Side-chain substitutions in a minibinder against an Hpt domain

The starting design is a 91-residue minibinder that lays two helices against an Hpt domain protein from Rubinisphaera. The target sequence may be just one domain of that protein.

Target: MDAGKQEDIMSNQRPSNTAPVLDKEAALLRMGGDEEILAMLGEAFLEDVPQLMDDLQKAVSDDDAKQVHYNAHKVKGLAANFDARATCEVAAELEQTAKRGDTSQAARLADQLKFEVDQLQAAIRQDVIQHG

Starting design: SNVLTPEERKRVRALIKRIEKLLKNNIELEKEVIEELEEVEKEVEENKEDDDVLEAAKATETEVENVRDMISAVIDILERLIKRLEEALAQ

Predicted structure:
Amino acid sequence: MDAGKQEDIMSNQRPSNTAPVLDKEAALLRMGGDEEILAMLGEAFLEDVPQLMDDLQKAVSDDDAKQVHYNAHKVKGLAANFDARATCEVAAELEQTAKRGDTSQAARLADQLKFEVDQLQAAIRQDVIQHG
Amino acid sequence: SNVLTPEERKRVRALIKRIEKLLKNNIELEKEVIEELEEVEKEVEENKEDDDVLEAAKATETEVENVRDMISAVIDILERLIKRLEEALAQ
Repeated sequence: MDAGKQEDIMSNQRPSNTAPVLDKEAALLRMGGDEEILAMLGEAFLEDVPQLMDDLQKAVSDDDAKQVHYNAHKVKGLAANFDARATCEVAAELEQTAKRGDTSQAARLADQLKFEVDQLQAAIRQDVIQHG
Repeated sequence: SNVLTPEERKRVRALIKRIEKLLKNNIELEKEVIEELEEVEKEVEENKEDDDVLEAAKATETEVENVRDMISAVIDILERLIKRLEEALAQ
């Protein structure tokens, strides 16, 4: 196993591969240029998303397609505020498969979403929330 | 103590007003997006027999639904932020 395998693994981790984790400038423009309000949205994301992800994982374990749909939908909406393309794409895929009642890929997509949410949380802490 | 100074209280009230303006704008935008969604839903129904037009209309419907859902999430967060700030003023 060599460098080629590691590159393949990294490719499998993110849609598009070149997309930024979030787009602060686009998000800020949507908030009227108000950095303080954008930072408060970032704090709210960090407060809300852990419970949503826990509920999502439980829904996947319970094979509860309605709750998978609901929690993926909520994560998608919150992530969109930061133009987090990769997170939104994975959440949308999970939402749509759950809407069809198809839970065959739910565990894989939920794991992928967890990875993207972890990256987004780190980016929000670093780029959106000001250090005092 | 947890008591806000007069200067801090003035700043919190100004912040609430800025958030309320964004909230009002998002509520108005949500209404416009809901109307657009109703028109796109009508387009989907009217074009059920033309596969190319139907596929394009359904793609548009999905995009508009995503925009509505983003706005709804923003509204929920902004309302919660106002509530927390009002609670801080009440102390």

On binder helix 1, L15, L19's predecessor I19, and L22 cover a patch around target M31, I37 and M40, while R11 pairs with target E36 and R18 with target D34 and E36. Helix 2 sets M70, A73, I77, L81 and L85 against the target's helices, and its D76, R80 and R84 form salt bridges with target K74, D48 and E47, respectively.

All structures and outcomes here are computed predictions, not laboratory measurements. Each step makes one or more substitutions in the current lead, the best binder so far.

1. I19L changes a helix 1 isoleucine that rests on target I37. Predicted binding is stronger, and the variant becomes the current lead. Leucine keeps the same partner, while binder L85 loses touch with target M40. The contacts do not explain the gain, though leucine's shape or greater preference for helices may contribute.

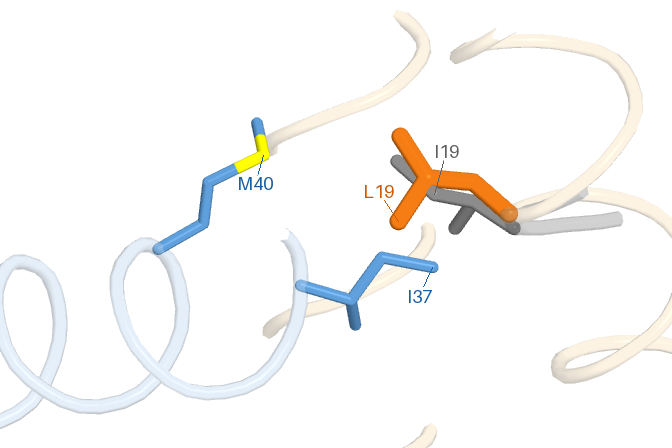
I19L beside target I37 and M40, with the old side chain gray, the new one orange and target residues blue. Each close-up shows one of several predicted models, with close polar atoms joined by dashes; the text follows the consensus of the predictions, so the two can differ.

2. R11I replaces the helix 1 arginine that forms a salt bridge with target E36. Computed binding goes down, so R11 stays. Isoleucine finds no lasting partner on the target, and the lost charge pair is the likely cost.

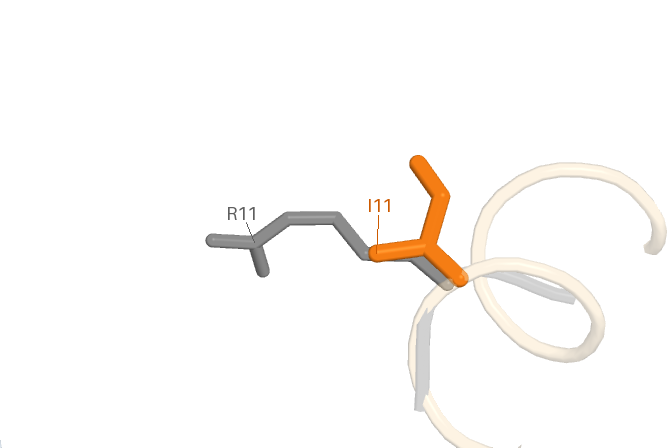
R11I, with the old binder laid onto the new pose and no target residue near enough to draw.

3. R11I/L15D repeats that substitution and also changes the leucine lying against target E36 and M40. Predicted affinity falls sharply, and the pair is dropped. The binder cannot be placed on the target with confidence. Since R11I alone costs less, L15D appears to add harm, plausibly by putting a negative charge beside target E36 and removing nonpolar cover from M40.

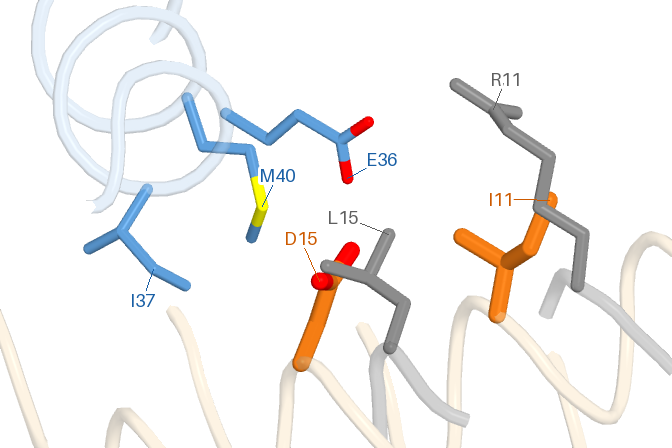
R11I/L15D with target E36, I37 and M40.

4. L19N/I77M alters both helices: binder L19 touches target I37, and binder I77 touches target L41 and A44. The variant underperforms badly in silico and is set aside. N19 still meets I37, M77 reaches target L41, L78 and N81, and binder L85 regains target M40. A polar amide on a nonpolar patch may be costly, but the two effects cannot be separated.

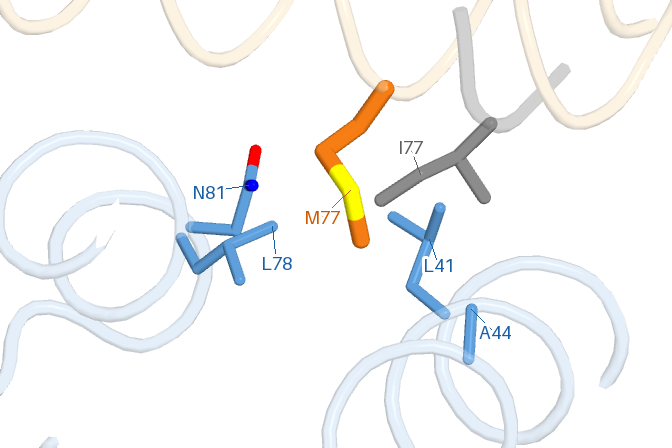
I77M among target L41, A44, L78 and N81.

5. I77N changes only the isoleucine that sits on target L41 and A44. Predicted binding is about the same, and the current lead keeps I77. Asparagine hydrogen-bonds to target N81 and the backbone of target G77, while binder L81 and L85 pick up target L41 and M40, respectively. These gains may offset the lost nonpolar packing.

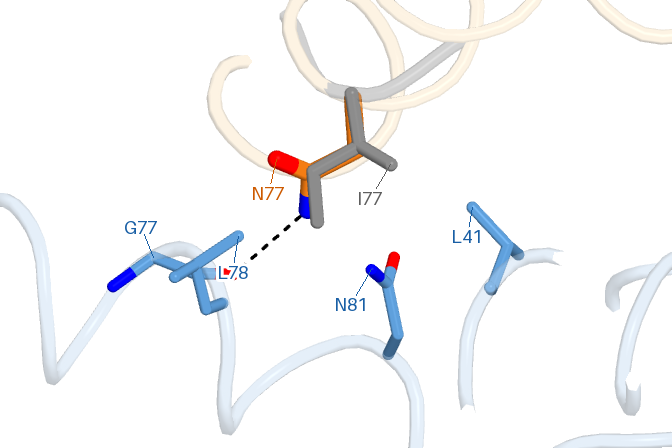
I77N near target L41, G77, L78 and N81, with the old binder overlaid on the new pose.

6. R80S replaces the helix 2 arginine paired with target D48. The substitution is expected to hurt and is not kept. Serine makes no stable contact, presumably because it is too short. Binder R84 now reaches target D48 and A44, and binder L81 meets target L41, but this apparently does not make up for the original salt bridge.

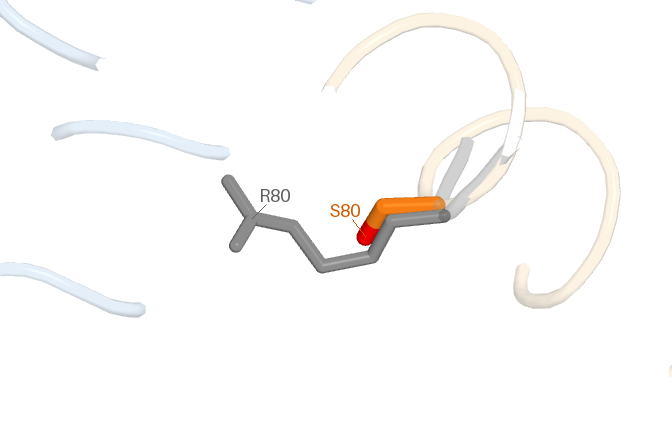
R80S, with the old binder superimposed on the new pose and no target residue close enough to show.

7. R80H puts histidine in place of the same partner of target D48. Predicted binding is weaker, so arginine remains. Histidine only grazes D48, although binder L81 and L85 gain contacts with target L41 and M40. Together with the serine result, this suggests that the site needs both reach and a dependable positive charge.

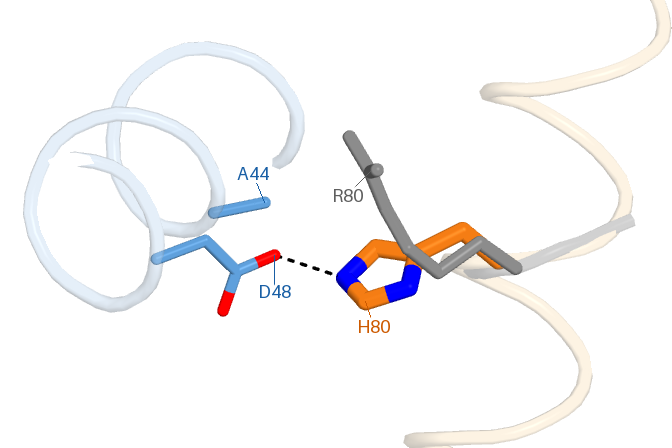
R80H by target A44 and D48, with the old binder laid onto the new pose.

8. V53I/N66D changes two helix 2 residues: V53 has no regular target contact, and N66 hydrogen-bonds to target K76. Computed binding goes up, and both substitutions enter the current lead. I53 remains off the interface, while D66 forms a salt bridge with K76. The new charge pair is an attractive explanation, but neither substitution is tested alone.

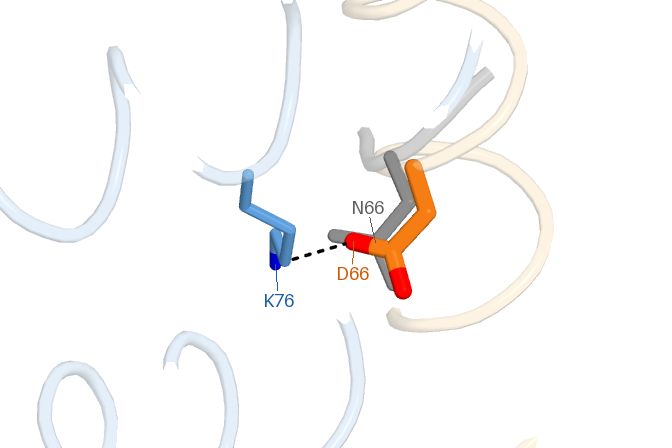
N66D beside target K76.

9. V74L lengthens a helix 2 side chain that touches target M31. Predicted affinity rises, and L74 is carried forward. Leucine keeps M31 and also reaches target L41, so the extra carbon probably fills space between two nonpolar target residues.

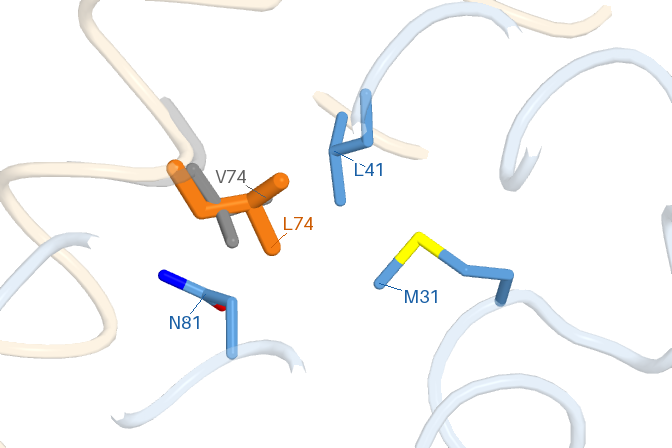
V74L with target M31, L41 and N81.

10. M70E/L78Y acts on helix 2. Binder M70 lies against target R30, A80 and N81, with a backbone hydrogen bond to N81, and binder L78 just brushes target L41. Predicted binding is much weaker, and the pair is discarded. Y78 settles on L41, but E70 hardly reaches A80. Binder L22 loses target M31, binder A73 loses target G77 and L78, and binder D66 comes near the like charge of target E95. The binder seems to shift, though either substitution could be responsible.

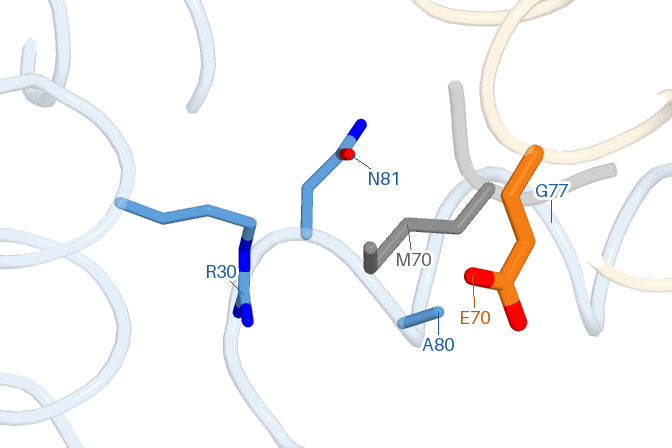
M70E, from M70E/L78Y, with target R30, G77, A80 and N81.

11. M70E/R80Y changes the same methionine along with the arginine that pairs with target D48. Computed binding drops steeply, leaving the current lead in place. E70 retains only target A80, and Y80 merely skims target E47 and D48. Losing a packing residue and a salt bridge together probably accounts for the size of the fall.

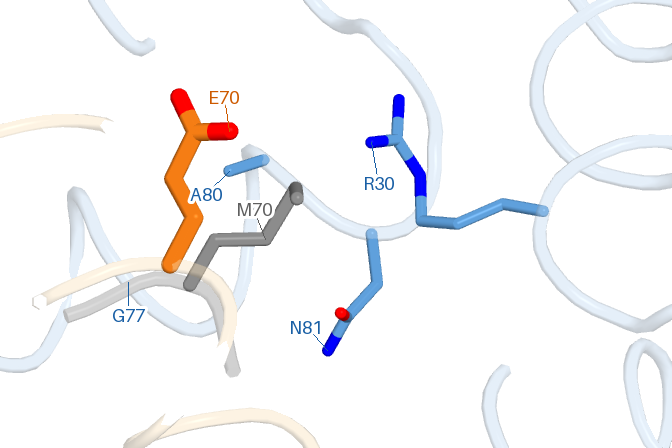
M70E, from M70E/R80Y, with target R30, G77, A80 and N81.

12. L19Y puts an aromatic ring where leucine meets target I37. The variant underperforms by a wide margin in silico, so L19 stays. Tyrosine touches target I37 and M40, but binder L15 loses its hold on M40. The ring may be crowding its neighbor: a residue can gain contacts while the interface as a whole suffers.

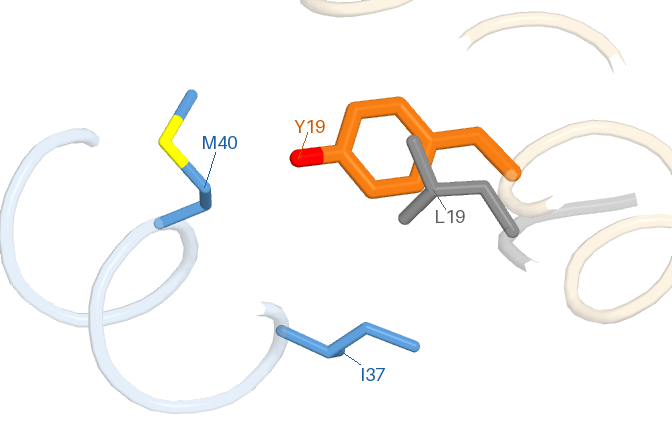
L19Y against target I37 and M40.

13. M70N replaces the methionine spanning target R30, A80 and N81, this time on its own. Predicted affinity falls, and methionine is retained. Asparagine touches only A80, while binder A73 and I77 lose target L78 and A44, respectively. A shorter, polar side chain seems unable to span this site, and nearby packing loosens.

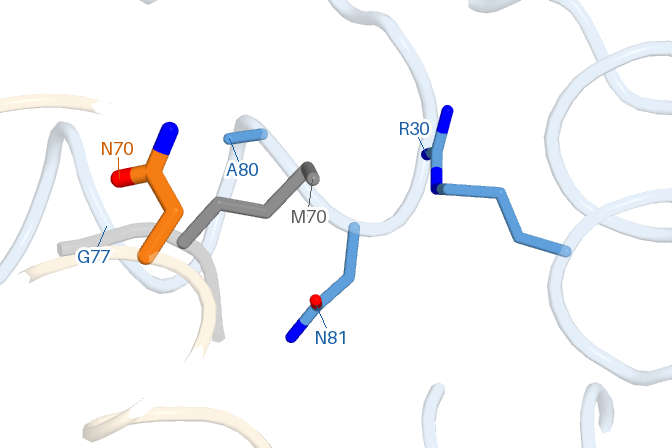
M70N near target R30, G77, A80 and N81.

14. L19E/D69K introduces a charge where binder L19 meets target I37 and reverses one where binder D69 rests on target H73. The pair is expected to hurt greatly and is not adopted. No reliable bound arrangement emerges. Glutamate on a nonpolar patch is a plausible cause, but the lysine may contribute too.

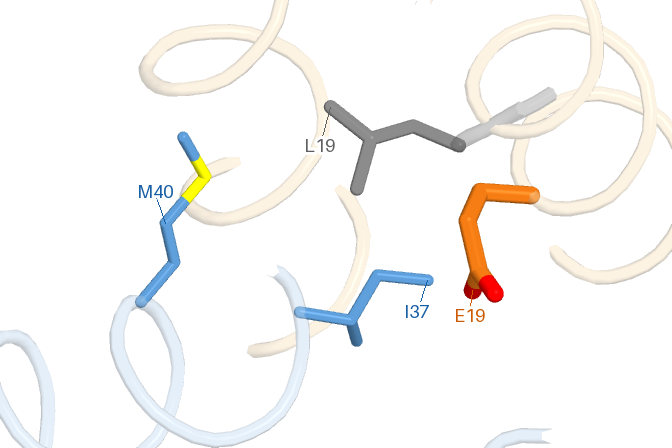
L19E with target I37 and M40.

15. M70I offers a branched nonpolar residue in place of the methionine on target R30, A80 and N81. Computed binding goes down, and M70 again stays. Like asparagine, isoleucine keeps only A80, and binder A73 and I77 lose the same contacts as in step 13. Hydrophobicity alone thus seems insufficient, and methionine's length and flexibility probably matter.

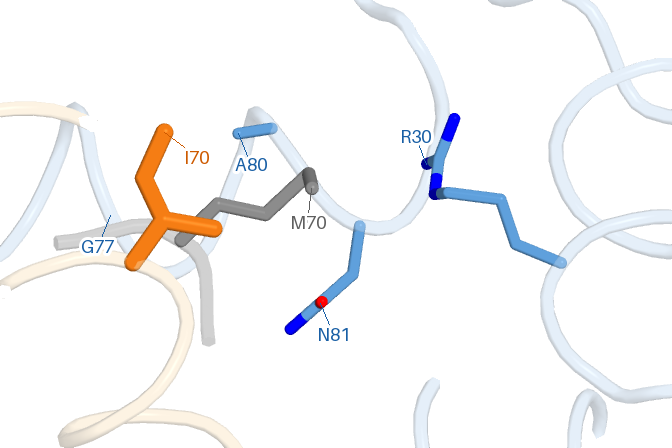
M70I beside target R30, G77, A80 and N81.

16. I34E/E46A changes two helix 1 residues that have no persistent contact with the target. Predicted affinity is essentially unchanged, and the current lead stands. Neither new residue engages the target, which probably explains why such different chemistry has so little effect.

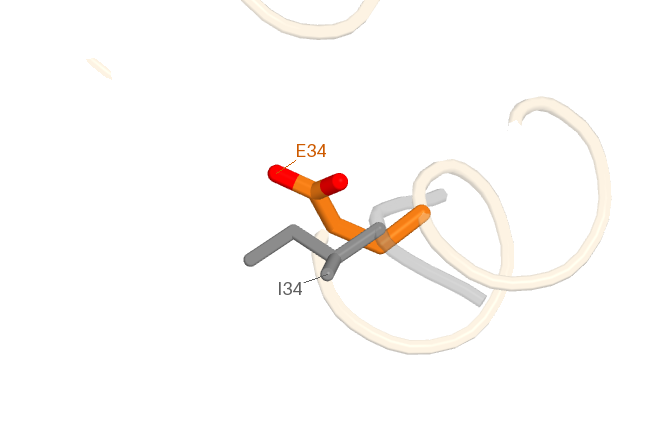
I34E, with no target residue near enough to draw.

17. R18F/L81V replaces the arginine bridging target D34 and E36 and shortens the leucine on target M40. Predicted binding is far weaker, and neither substitution is kept. The binder's placement becomes too uncertain for contacts to be read. Phenylalanine cannot form salt bridges and valine has less reach than leucine, so both may contribute.

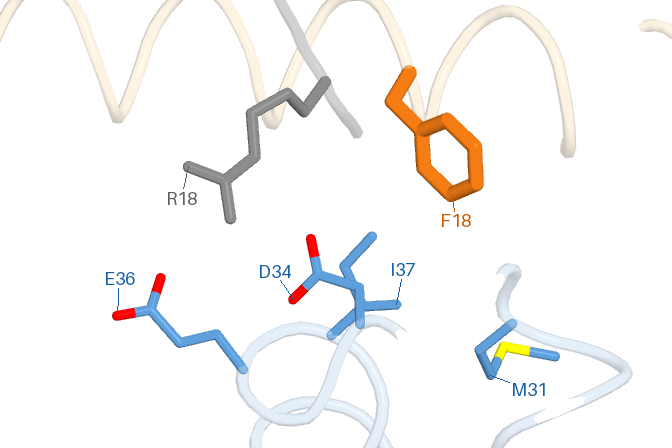
R18F with target M31, D34, E36 and I37.

18. L15Y/R80W brings aromatic rings to the leucine on target E36 and M40 and the arginine paired with target D48. Predicted affinity falls a long way, and the pair is rejected. Y15 keeps both partners and adds a hydrogen bond to E36, while W80 lies on target A44 with no salt bridge. Binder M70 loses target N81, and binder A73 loses target L78. The missing charge pair fits the earlier results at position 80, but tyrosine's share is unknown.

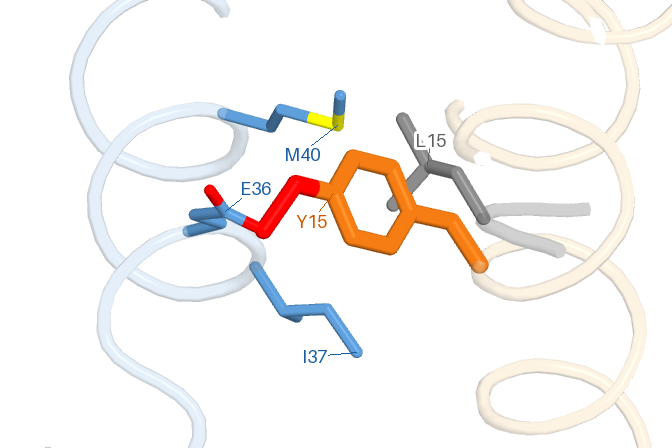
L15Y against target E36, I37 and M40.

19. L22W enlarges the helix 1 leucine that touches target M31 and I37. The variant underperforms in silico, so leucine stays. Tryptophan leaves I37 and lies across target R30, M31 and G32, while binder L74 loses target M31 and binder L15 loses target E36. The large ring probably displaces packing that already fits.

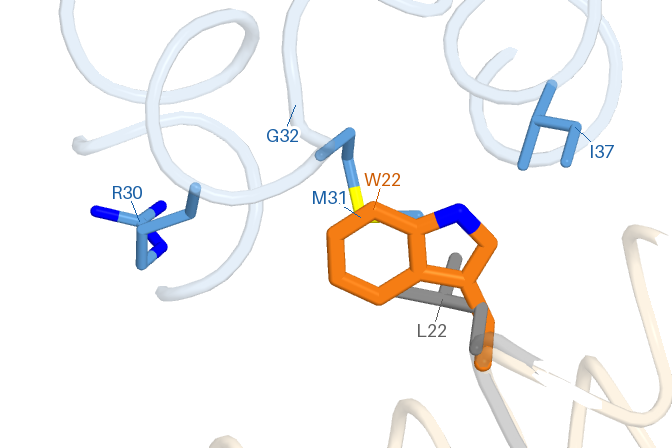
L22W among target R30, M31, G32 and I37.

The best design overall is the lead from step 9, which carries I19L/V53I/N66D/V74L. Its predicted binding is far stronger than that of the starting design, and its interface is modelled with confidence.

Final design: SNVLTPEERKRVRALIKRLEKLLKNNIELEKEVIEELEEVEKEVEENKEDDDILEAAKATETEVEDVRDMISALIDILERLIKRLEEALAQ

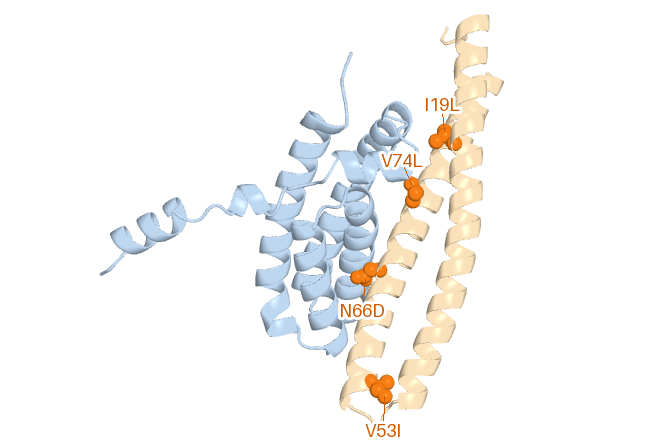
The whole final complex, with the target pale blue, the binder pale orange and side chains that differ from the start as orange spheres.

The predictions favor a nonpolar center of medium-sized side chains. Binder leucines 15, 19, 22, 74 and 81 cover target M31, I37, M40 and L41, and the small A73 sits against target G77 and L78. Binder position 70 does best with a long, flexible methionine across target R30, A80 and N81. Position 77 is more tolerant, accepting either isoleucine's packing or asparagine's hydrogen bonds.

Around that center, the predictions favor complementary charges: binder R18 with target D34 and E36, binder R80 with target D48, binder R84 with target E47 and, with less direct support for its benefit, binder D66 with target K76. Of these pairs, only the one at position 80 is tested in isolation. Binder R11 also appears worth keeping, although its salt bridge is not among the final contacts. The things to avoid are bulky rings at binder positions 19 and 22, shorter side chains at 70, loss of the arginine at 80 and, on the evidence of paired substitutions, acidic residues at 15, 19 or 70.